The binder covers a largely hydrophobic surface of a PAS domain-containing protein from Alphaproteobacteria, formed by a face of its β-sheet, the helical N-terminal region and the C-terminal tail. The binder is an 87-residue miniprotein that approaches this surface with two helices and a connecting loop. All structures and outcomes described here are computed predictions, not experimental measurements.

Target sequence: MPSRADLDPLAIWDALPYVWMCDYLRDSHRFRFRLAGEELNFFHHGNLVGRYLDDLIPIKFRKEINNNYLKIVKTPCFLYAEGAIHSLTRQAVRGERLVLPLRETGTEASLILGITIVSYAPDFSDETGAATPNTRYIPVPNPCLCDAPAD

Starting binder sequence: RKERVEKIEDGDNIFEFVFDDNNNLIKAIRAKKEGGKYKKEEIDLSKKLSRLLQLLYKVLSQFYPKKHLEEFFPYFKQIAEVIDDPQ

Each candidate is built on the current lead, initially the starting design, and compared with it. Substitutions always refer to the binder.

## Candidate 1: L60I/F72Q

L60I/F72Q weakens the modelled interaction. In the lead, Leu60 of the first helix rests on target Leu98, and Phe72 of the second meets target Phe78, Ile138 and Pro141. The candidate has no reliable pose. A polar glutamine may suit that nonpolar patch poorly, but the reshaped side chain at 60 could also be responsible.

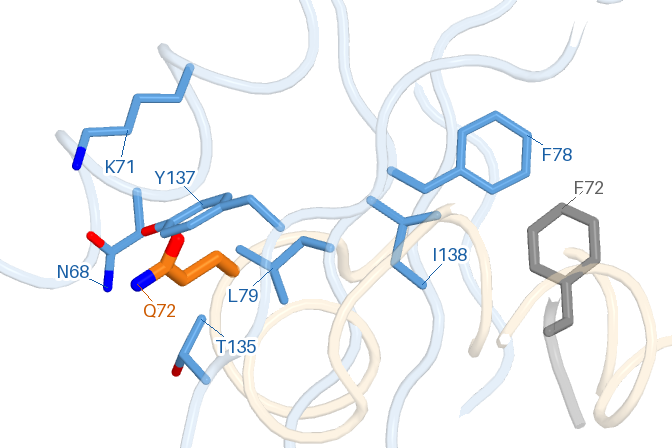
F72Q overlaid on the earlier pose near target Phe78 and Ile138, with the old side chain gray, the new one orange and target residues blue. Each close-up shows one of several predicted models, with close polar atoms joined by dashes; the text goes by what most predictions agree on, which may be fewer bonds.

## Candidate 2: Y64E/F76E

With Y64E/F76E, the modelled interaction gets weaker. Binder Tyr64, in the loop, lies against target Pro2, Phe78, Pro141, Pro143 and Cys144 and hydrogen-bonds to the Pro141 backbone, while binder Phe76 touches target Tyr80. Trading these rings for charges plausibly costs packing, although the uncertain pose and the pairing leave the cause open.

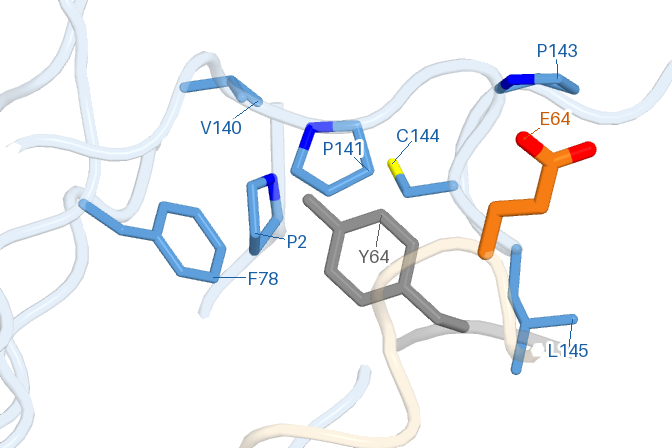
Y64E overlaid on the earlier pose near target Pro2, Phe78 and Pro141.

## Candidate 3: Y75A

Y75A leaves the modelled interaction about the same. Tyr75, on the second helix, covers target Arg136 and Ile138, whereas alanine makes no lasting contact. The binder shifts, separating its Phe72 from target Phe78 and Ile138, and its Phe76 from target Tyr80. The contacts do not explain why these losses are tolerated.

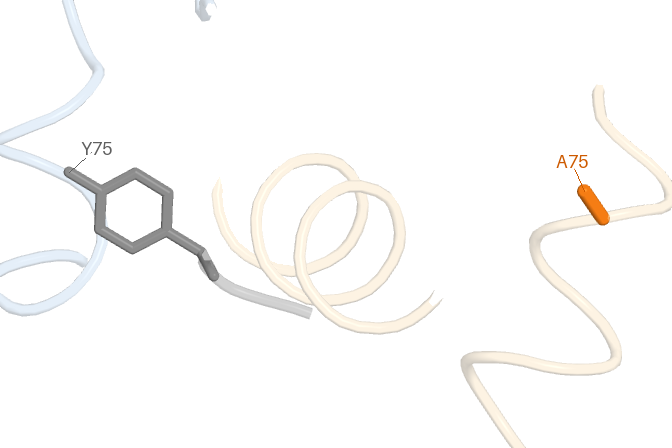
Y75A with the old binder overlaid on the new pose, where no target residue is near enough to draw.

## Candidate 4: V59Y/F76D

The pair V59Y/F76D gives a weaker modelled interaction. Val59, on the first helix, sits against target Ile12 and Ile115, and tyrosine may be too bulky there. Aspartate at 76 also replaces the ring beside target Tyr80 with a charge. No dependable pose emerges, and neither substitution can be blamed alone.

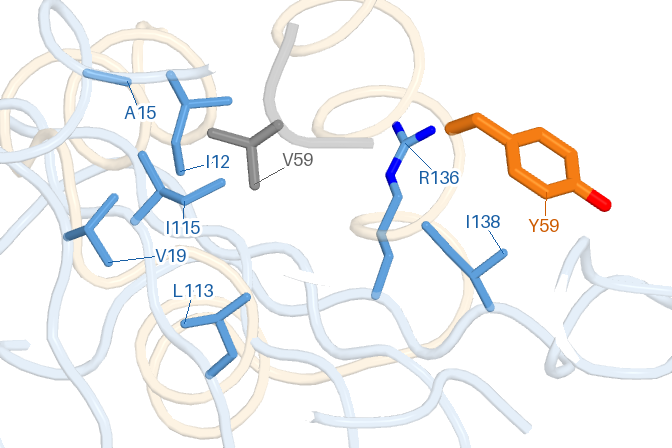
V59Y overlaid on the earlier pose near target Ile12 and Ile115.

## Candidate 5: L52E

After L52E, the modelled interaction is essentially unchanged. Leu52, on the first helix, contacts target Ile117, an unpromising partner for glutamate. The tolerance suggests that this contact contributes little in the starting design, though the new side chain cannot be placed with confidence.

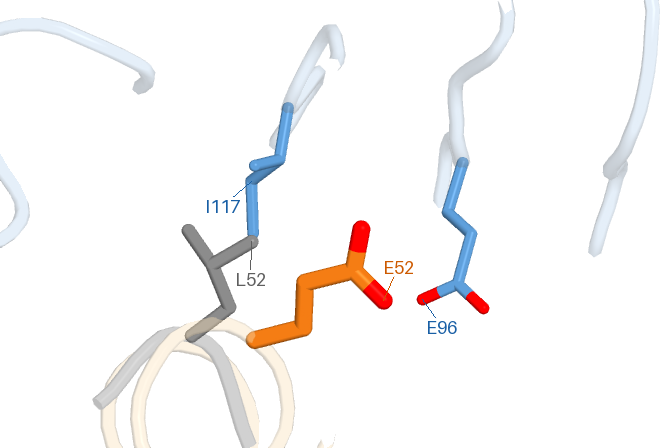
L52E beside target Glu96 and Ile117.

## Candidate 6: F76L

F76L has little effect on the modelled interaction. Leucine does not keep the contact that Phe76 makes with target Tyr80, and the pose shifts. Binder Leu52 and Leu55 gain target Ile115, and binder Tyr75 gains target Pro141. Meanwhile, binder Leu55, Leu60 and Phe63 lose target Asp14, Leu98 and Leu100, respectively. These changes may roughly cancel.

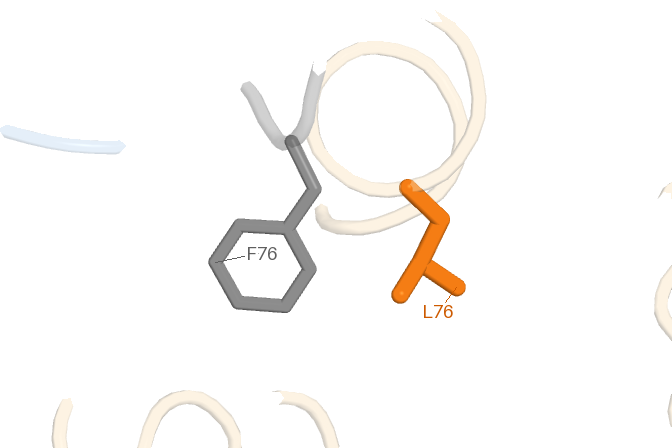
F76L with the old binder overlaid on the new pose and no target residue within drawing range.

## Candidate 7: K58S

The modelled interaction weakens with K58S. Lys58, on the first helix, lies along target Ile12 and forms a salt bridge with target Asp14. Serine has neither the length nor the charge to do the same, which is a likely explanation, although the candidate's pose is uncertain.

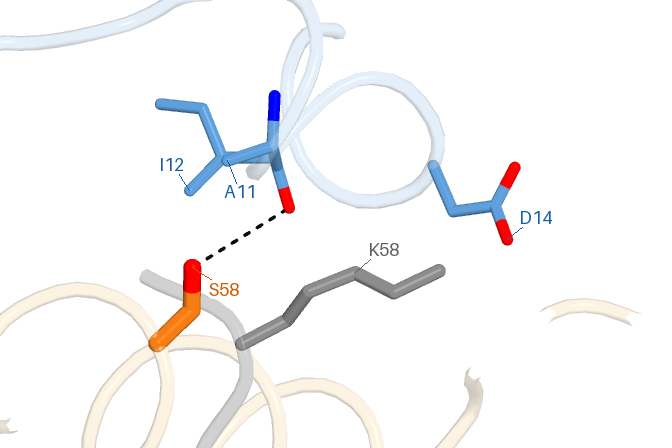
K58S beside target Ala11, Ile12 and Asp14.

## Candidate 8: Y75P

Y75P makes the modelled interaction weaker and yields no trustworthy pose. It removes the ring that covers target Arg136 and Ile138, but so does alanine, at no evident cost. The penalty therefore probably comes from proline itself, which lacks a backbone amide hydrogen and may distort the second helix.

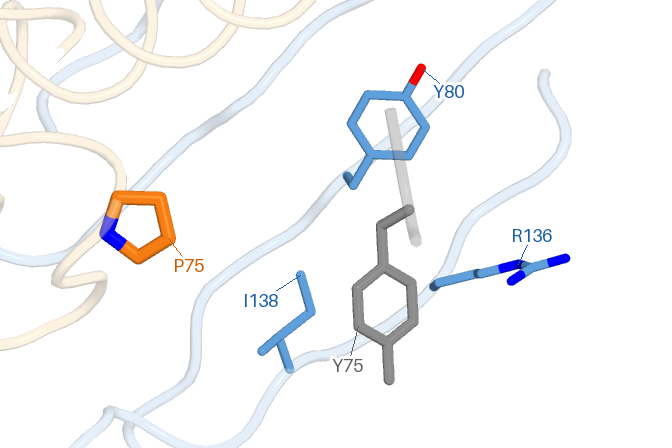
Y75P overlaid on the earlier pose near target Tyr80, Arg136 and Ile138.

## Candidate 9: Q78E

With Q78E, the modelled interaction holds roughly steady. Binder Gln78, on the second helix, only grazes target Glu96. A new negative charge might be repelled there, but the position may be too peripheral in this design for that to matter. The resulting pose is too uncertain to tell.

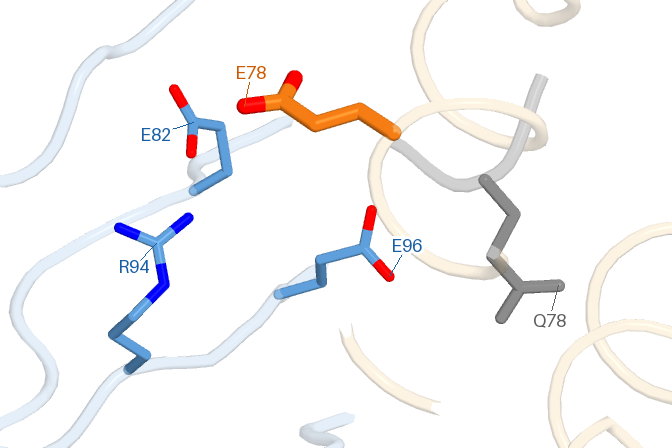
Q78E overlaid on the earlier pose near target Glu82, Arg94 and Glu96.

## Candidate 10: L56F

L56F makes the modelled interaction neither stronger nor weaker. Leu56, on the first helix, leans on target Ile115. Phenylalanine keeps the position hydrophobic, which may be why it is tolerated, but without a reliable pose the fit of the larger ring is unknown.

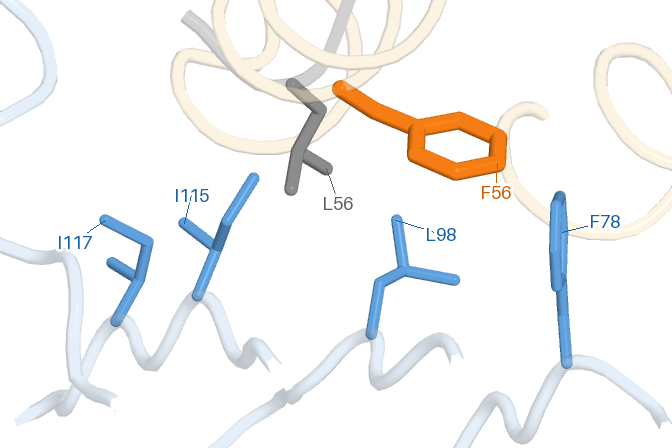
L56F among target Phe78, Leu98, Ile115 and Ile117.

## Candidate 11: F72Y

A weaker modelled interaction follows F72Y. The substitution adds only a hydroxyl to the ring that meets target Phe78, Ile138 and Pro141. That group may crowd its neighbours or lack a hydrogen-bond partner in such nonpolar surroundings, though no settled pose is available to check this.

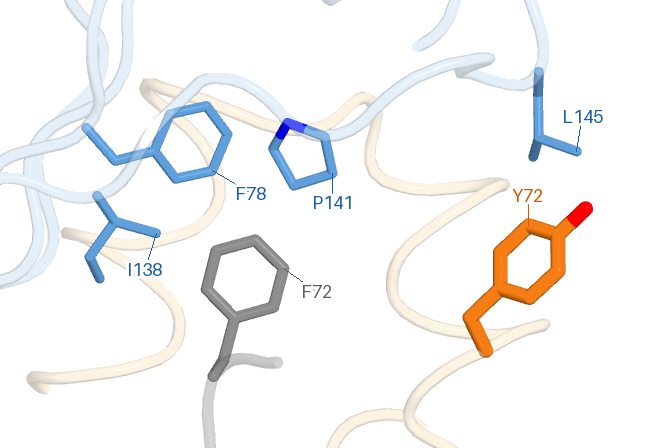
F72Y overlaid on the earlier pose near target Phe78, Ile138 and Pro141.

## Candidate 12: K58N

K58N weakens the modelled interaction, and its pose is unresolved. Asparagine can form hydrogen bonds, but it is short and neutral and cannot reproduce the salt bridge to target Asp14. Together with the serine result, this suggests that position 58 needs the charge or reach of lysine, beyond mere polarity.

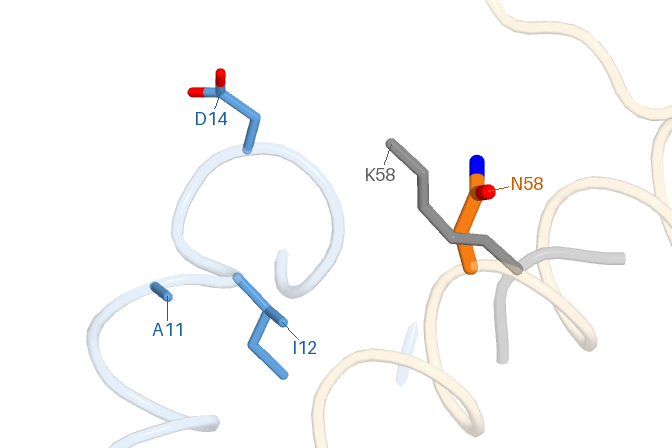
K58N beside target Ala11, Ile12 and Asp14.

## Candidate 13: E71W

E71W strengthens the modelled interaction. Glu71, on the second helix, merely brushes target Pro141, whereas tryptophan lies against Val140, Cys144 and Leu145 in the target's tail. Its broad ring plausibly buries nonpolar surface that glutamate leaves exposed.

The pose also shifts. Binder Arg51 reaches target Ile117, and binder Leu52 gains target Tyr80 and Leu98. Binder Leu55 leaves target Asp14, and binder Val59 leaves target Ile12 and Ile115. This candidate becomes the current lead.

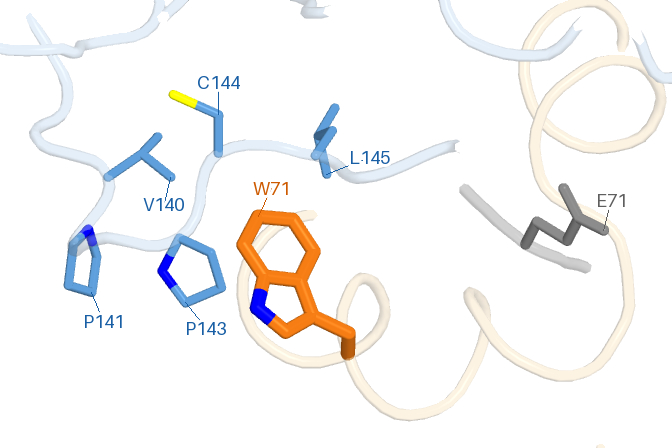
E71W with the old binder overlaid on the new pose, near target Val140, Pro141, Cys144 and Leu145.

## Candidate 14: L60Q/I83K

The modelled interaction becomes much weaker with L60Q/I83K. In the current lead, Leu60 only skims target Leu100, while Ile83, on the second helix, rests on target Tyr80. Polar and charged replacements may disturb packing against the sheet or within the binder. No credible pose results, and their effects cannot be separated.

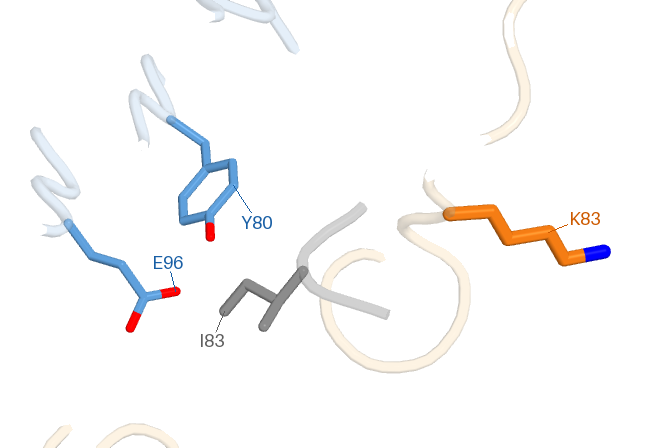
I83K overlaid on the earlier pose near target Tyr80 and Glu96.

## Candidate 15: L52F

L52F leads to a weaker modelled interaction. Leu52 now sits among target Tyr80, Leu98, Ile115 and Ile117, and phenylalanine keeps these partners while adding Glu96 and Arg97. Elsewhere, binder Val59, Gln62 and Phe63 gain contacts, but binder Leu55 and Leu56 lose target Ile115, and binder Tyr75 loses target Val140. The larger ring may displace its neighbours, so touching more of the target need not mean a better fit.

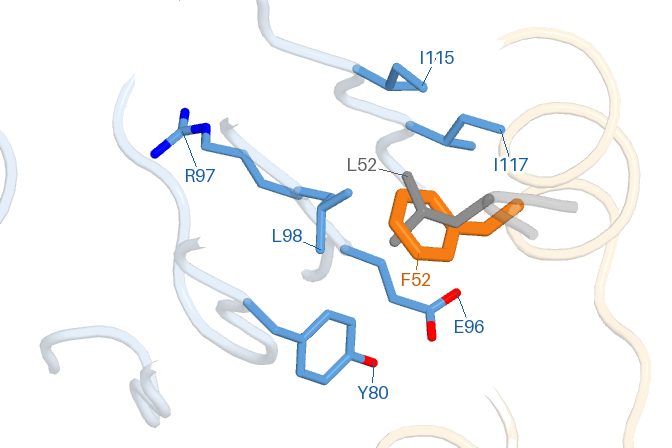
L52F among target Tyr80, Glu96, Arg97, Leu98, Ile115 and Ile117.

## Candidate 16: L60W/I79F

L60W/I79F sharply weakens the modelled interaction. Ile79, on the second helix, fits among target Phe78, Leu98 and Ile138, and binder Leu60 lies at the edge of target Leu100. Both replacements are hydrophobic but larger, so overcrowding is a reasonable inference. The pose is unreliable, and either substitution could be the cause.

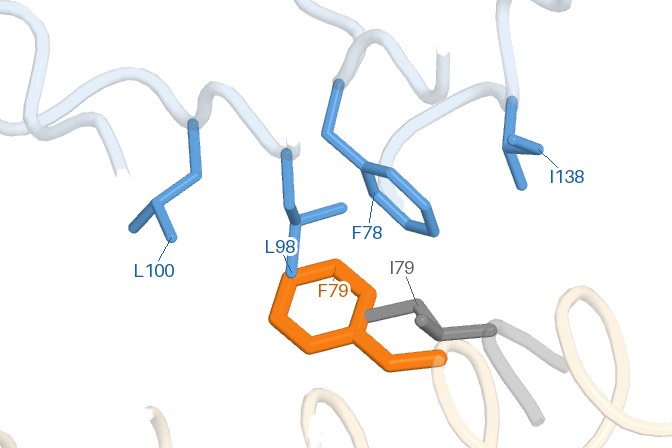
I79F among target Phe78, Leu98, Leu100 and Ile138.

## Candidate 17: W71L/F72Y

Under W71L/F72Y, the modelled interaction gets weaker. Binder Trp71 contacts target Val140, Cys144 and Leu145, and binder Phe72 now also touches Leu145. Neither replacement holds a consistent contact, and binder Leu56 loses target Ile115. Leucine may be too small to reach the tail, but F72Y is unfavorable by itself in the starting design and may share the blame.

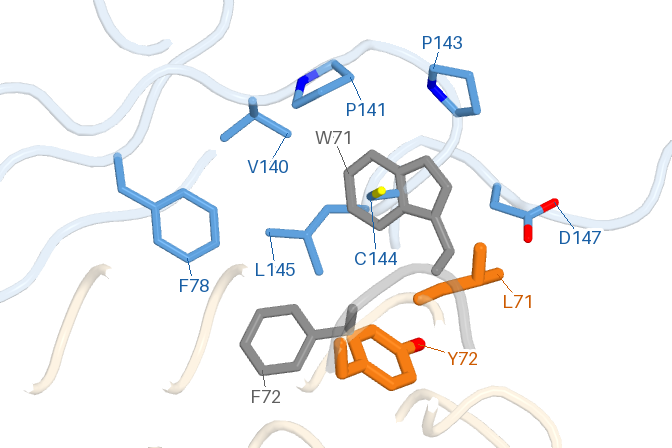
W71L/F72Y near target Val140, Pro141, Cys144 and Leu145.

## Candidate 18: P74Y/P86I

P74Y/P86I gives a stronger modelled interaction. Both positions belong to the second helix. Pro86 touches only target Glu82, whereas isoleucine also reaches target Tyr80 and Arg136. Neither proline nor tyrosine at 74 contacts the target consistently. Binder Val59 regains target Ile115 and binder Gln62 hydrogen-bonds to the backbone of target Asp8, while binder Gln78 loosens from target Ile138.

The added packing at 86 may help, as may replacing helical prolines, but neither substitution is tested alone. Both pass into the current lead.

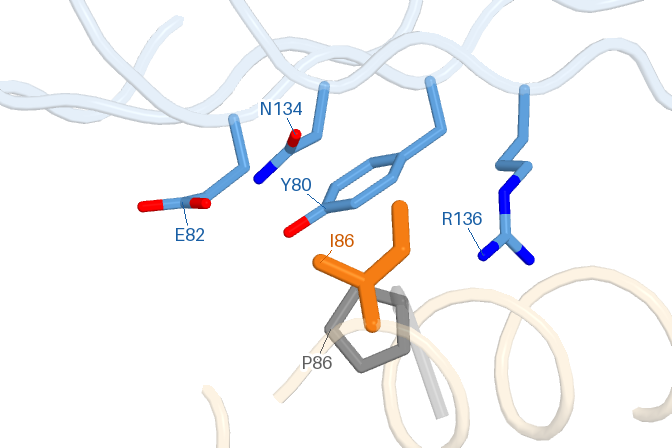
P86I beside target Tyr80, Glu82, Asn134 and Arg136.

## Candidate 19: Q78N

With Q78N, the modelled interaction gets stronger. Binder Gln78 makes only glancing contact with target Ile138, whereas asparagine settles against it. The shorter side chain may fit more comfortably while keeping the same amide chemistry, although this small change in contact is only a partial explanation. The substitution is retained.

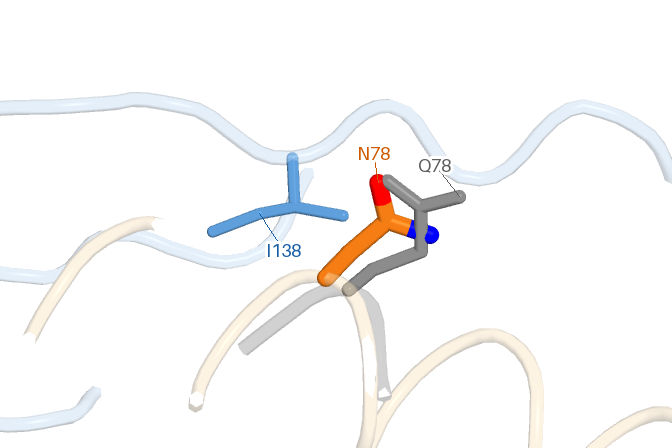
Q78N beside target Ile138.

## The resulting design

Candidate 19 is the best design overall and carries E71W/P74Y/Q78N/P86I, all on the second helix. Its modelled interaction is much stronger than that of the starting design, and its interface is predicted with confidence.

Final binder sequence: RKERVEKIEDGDNIFEFVFDDNNNLIKAIRAKKEGGKYKKEEIDLSKKLSRLLQLLYKVLSQFYPKKHLEWFFYYFKNIAEVIDDIQ

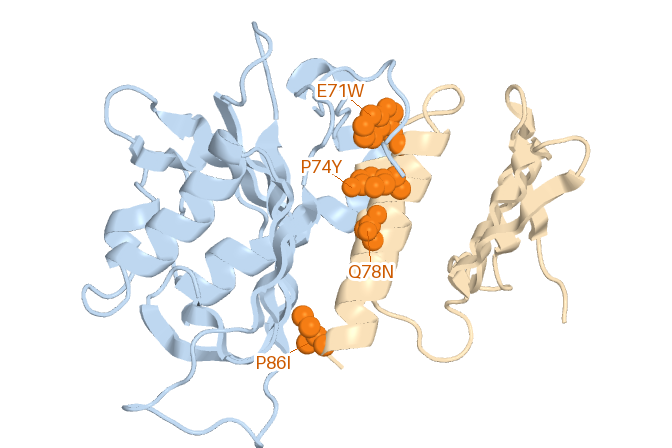
The whole final complex, with the target pale blue, the binder pale orange and side chains that differ from the start as orange spheres.

## What the target wants from a binder

Along the first helix, the predictions favor aliphatic side chains at 52, 55, 56, 59 and 60, covering target Phe78, Leu98, Ile115 and Ile117. Binder Phe63 meets target Pro2, Leu7, Leu102 and Leu113, with binder Tyr64 also on Pro2. Polar contacts border this region: binder Arg51 hydrogen-bonds to target Tyr18, binder Gln62 bonds to the target's Asp8 backbone, and binder Lys58 pairs with target Asp14. Of these polar positions, only 58 is tested, and lysine is preferred.

On the second helix, the predictions favor a large aromatic residue at 71. In the final model, Trp71 lies against target Pro141 and Asp147 through Pro149 and hydrogen-bonds to the Asp147 backbone, while binder Tyr74 now touches Pro141 and Pro149 too. A compact amide at 78 suits target Ile138. Binder Tyr75, Ile79, Val82, Ile83 and Ile86 extend the hydrophobic cover across target Phe78, Tyr80, Arg136 and Ile138.

The predictions disfavor short neutral residues at 58, proline at 75, tyrosine at 72 and phenylalanine at 52. Paired substitutions also warn, less specifically, against extra bulk at 59, 60 and 79 and against polar or charged replacements at 60, 64, 72, 76 and 83. Overall, they favor preserving the hydrophobic centre and the salt bridge while adding contact at the edges, along the target's tail and the far end of its sheet.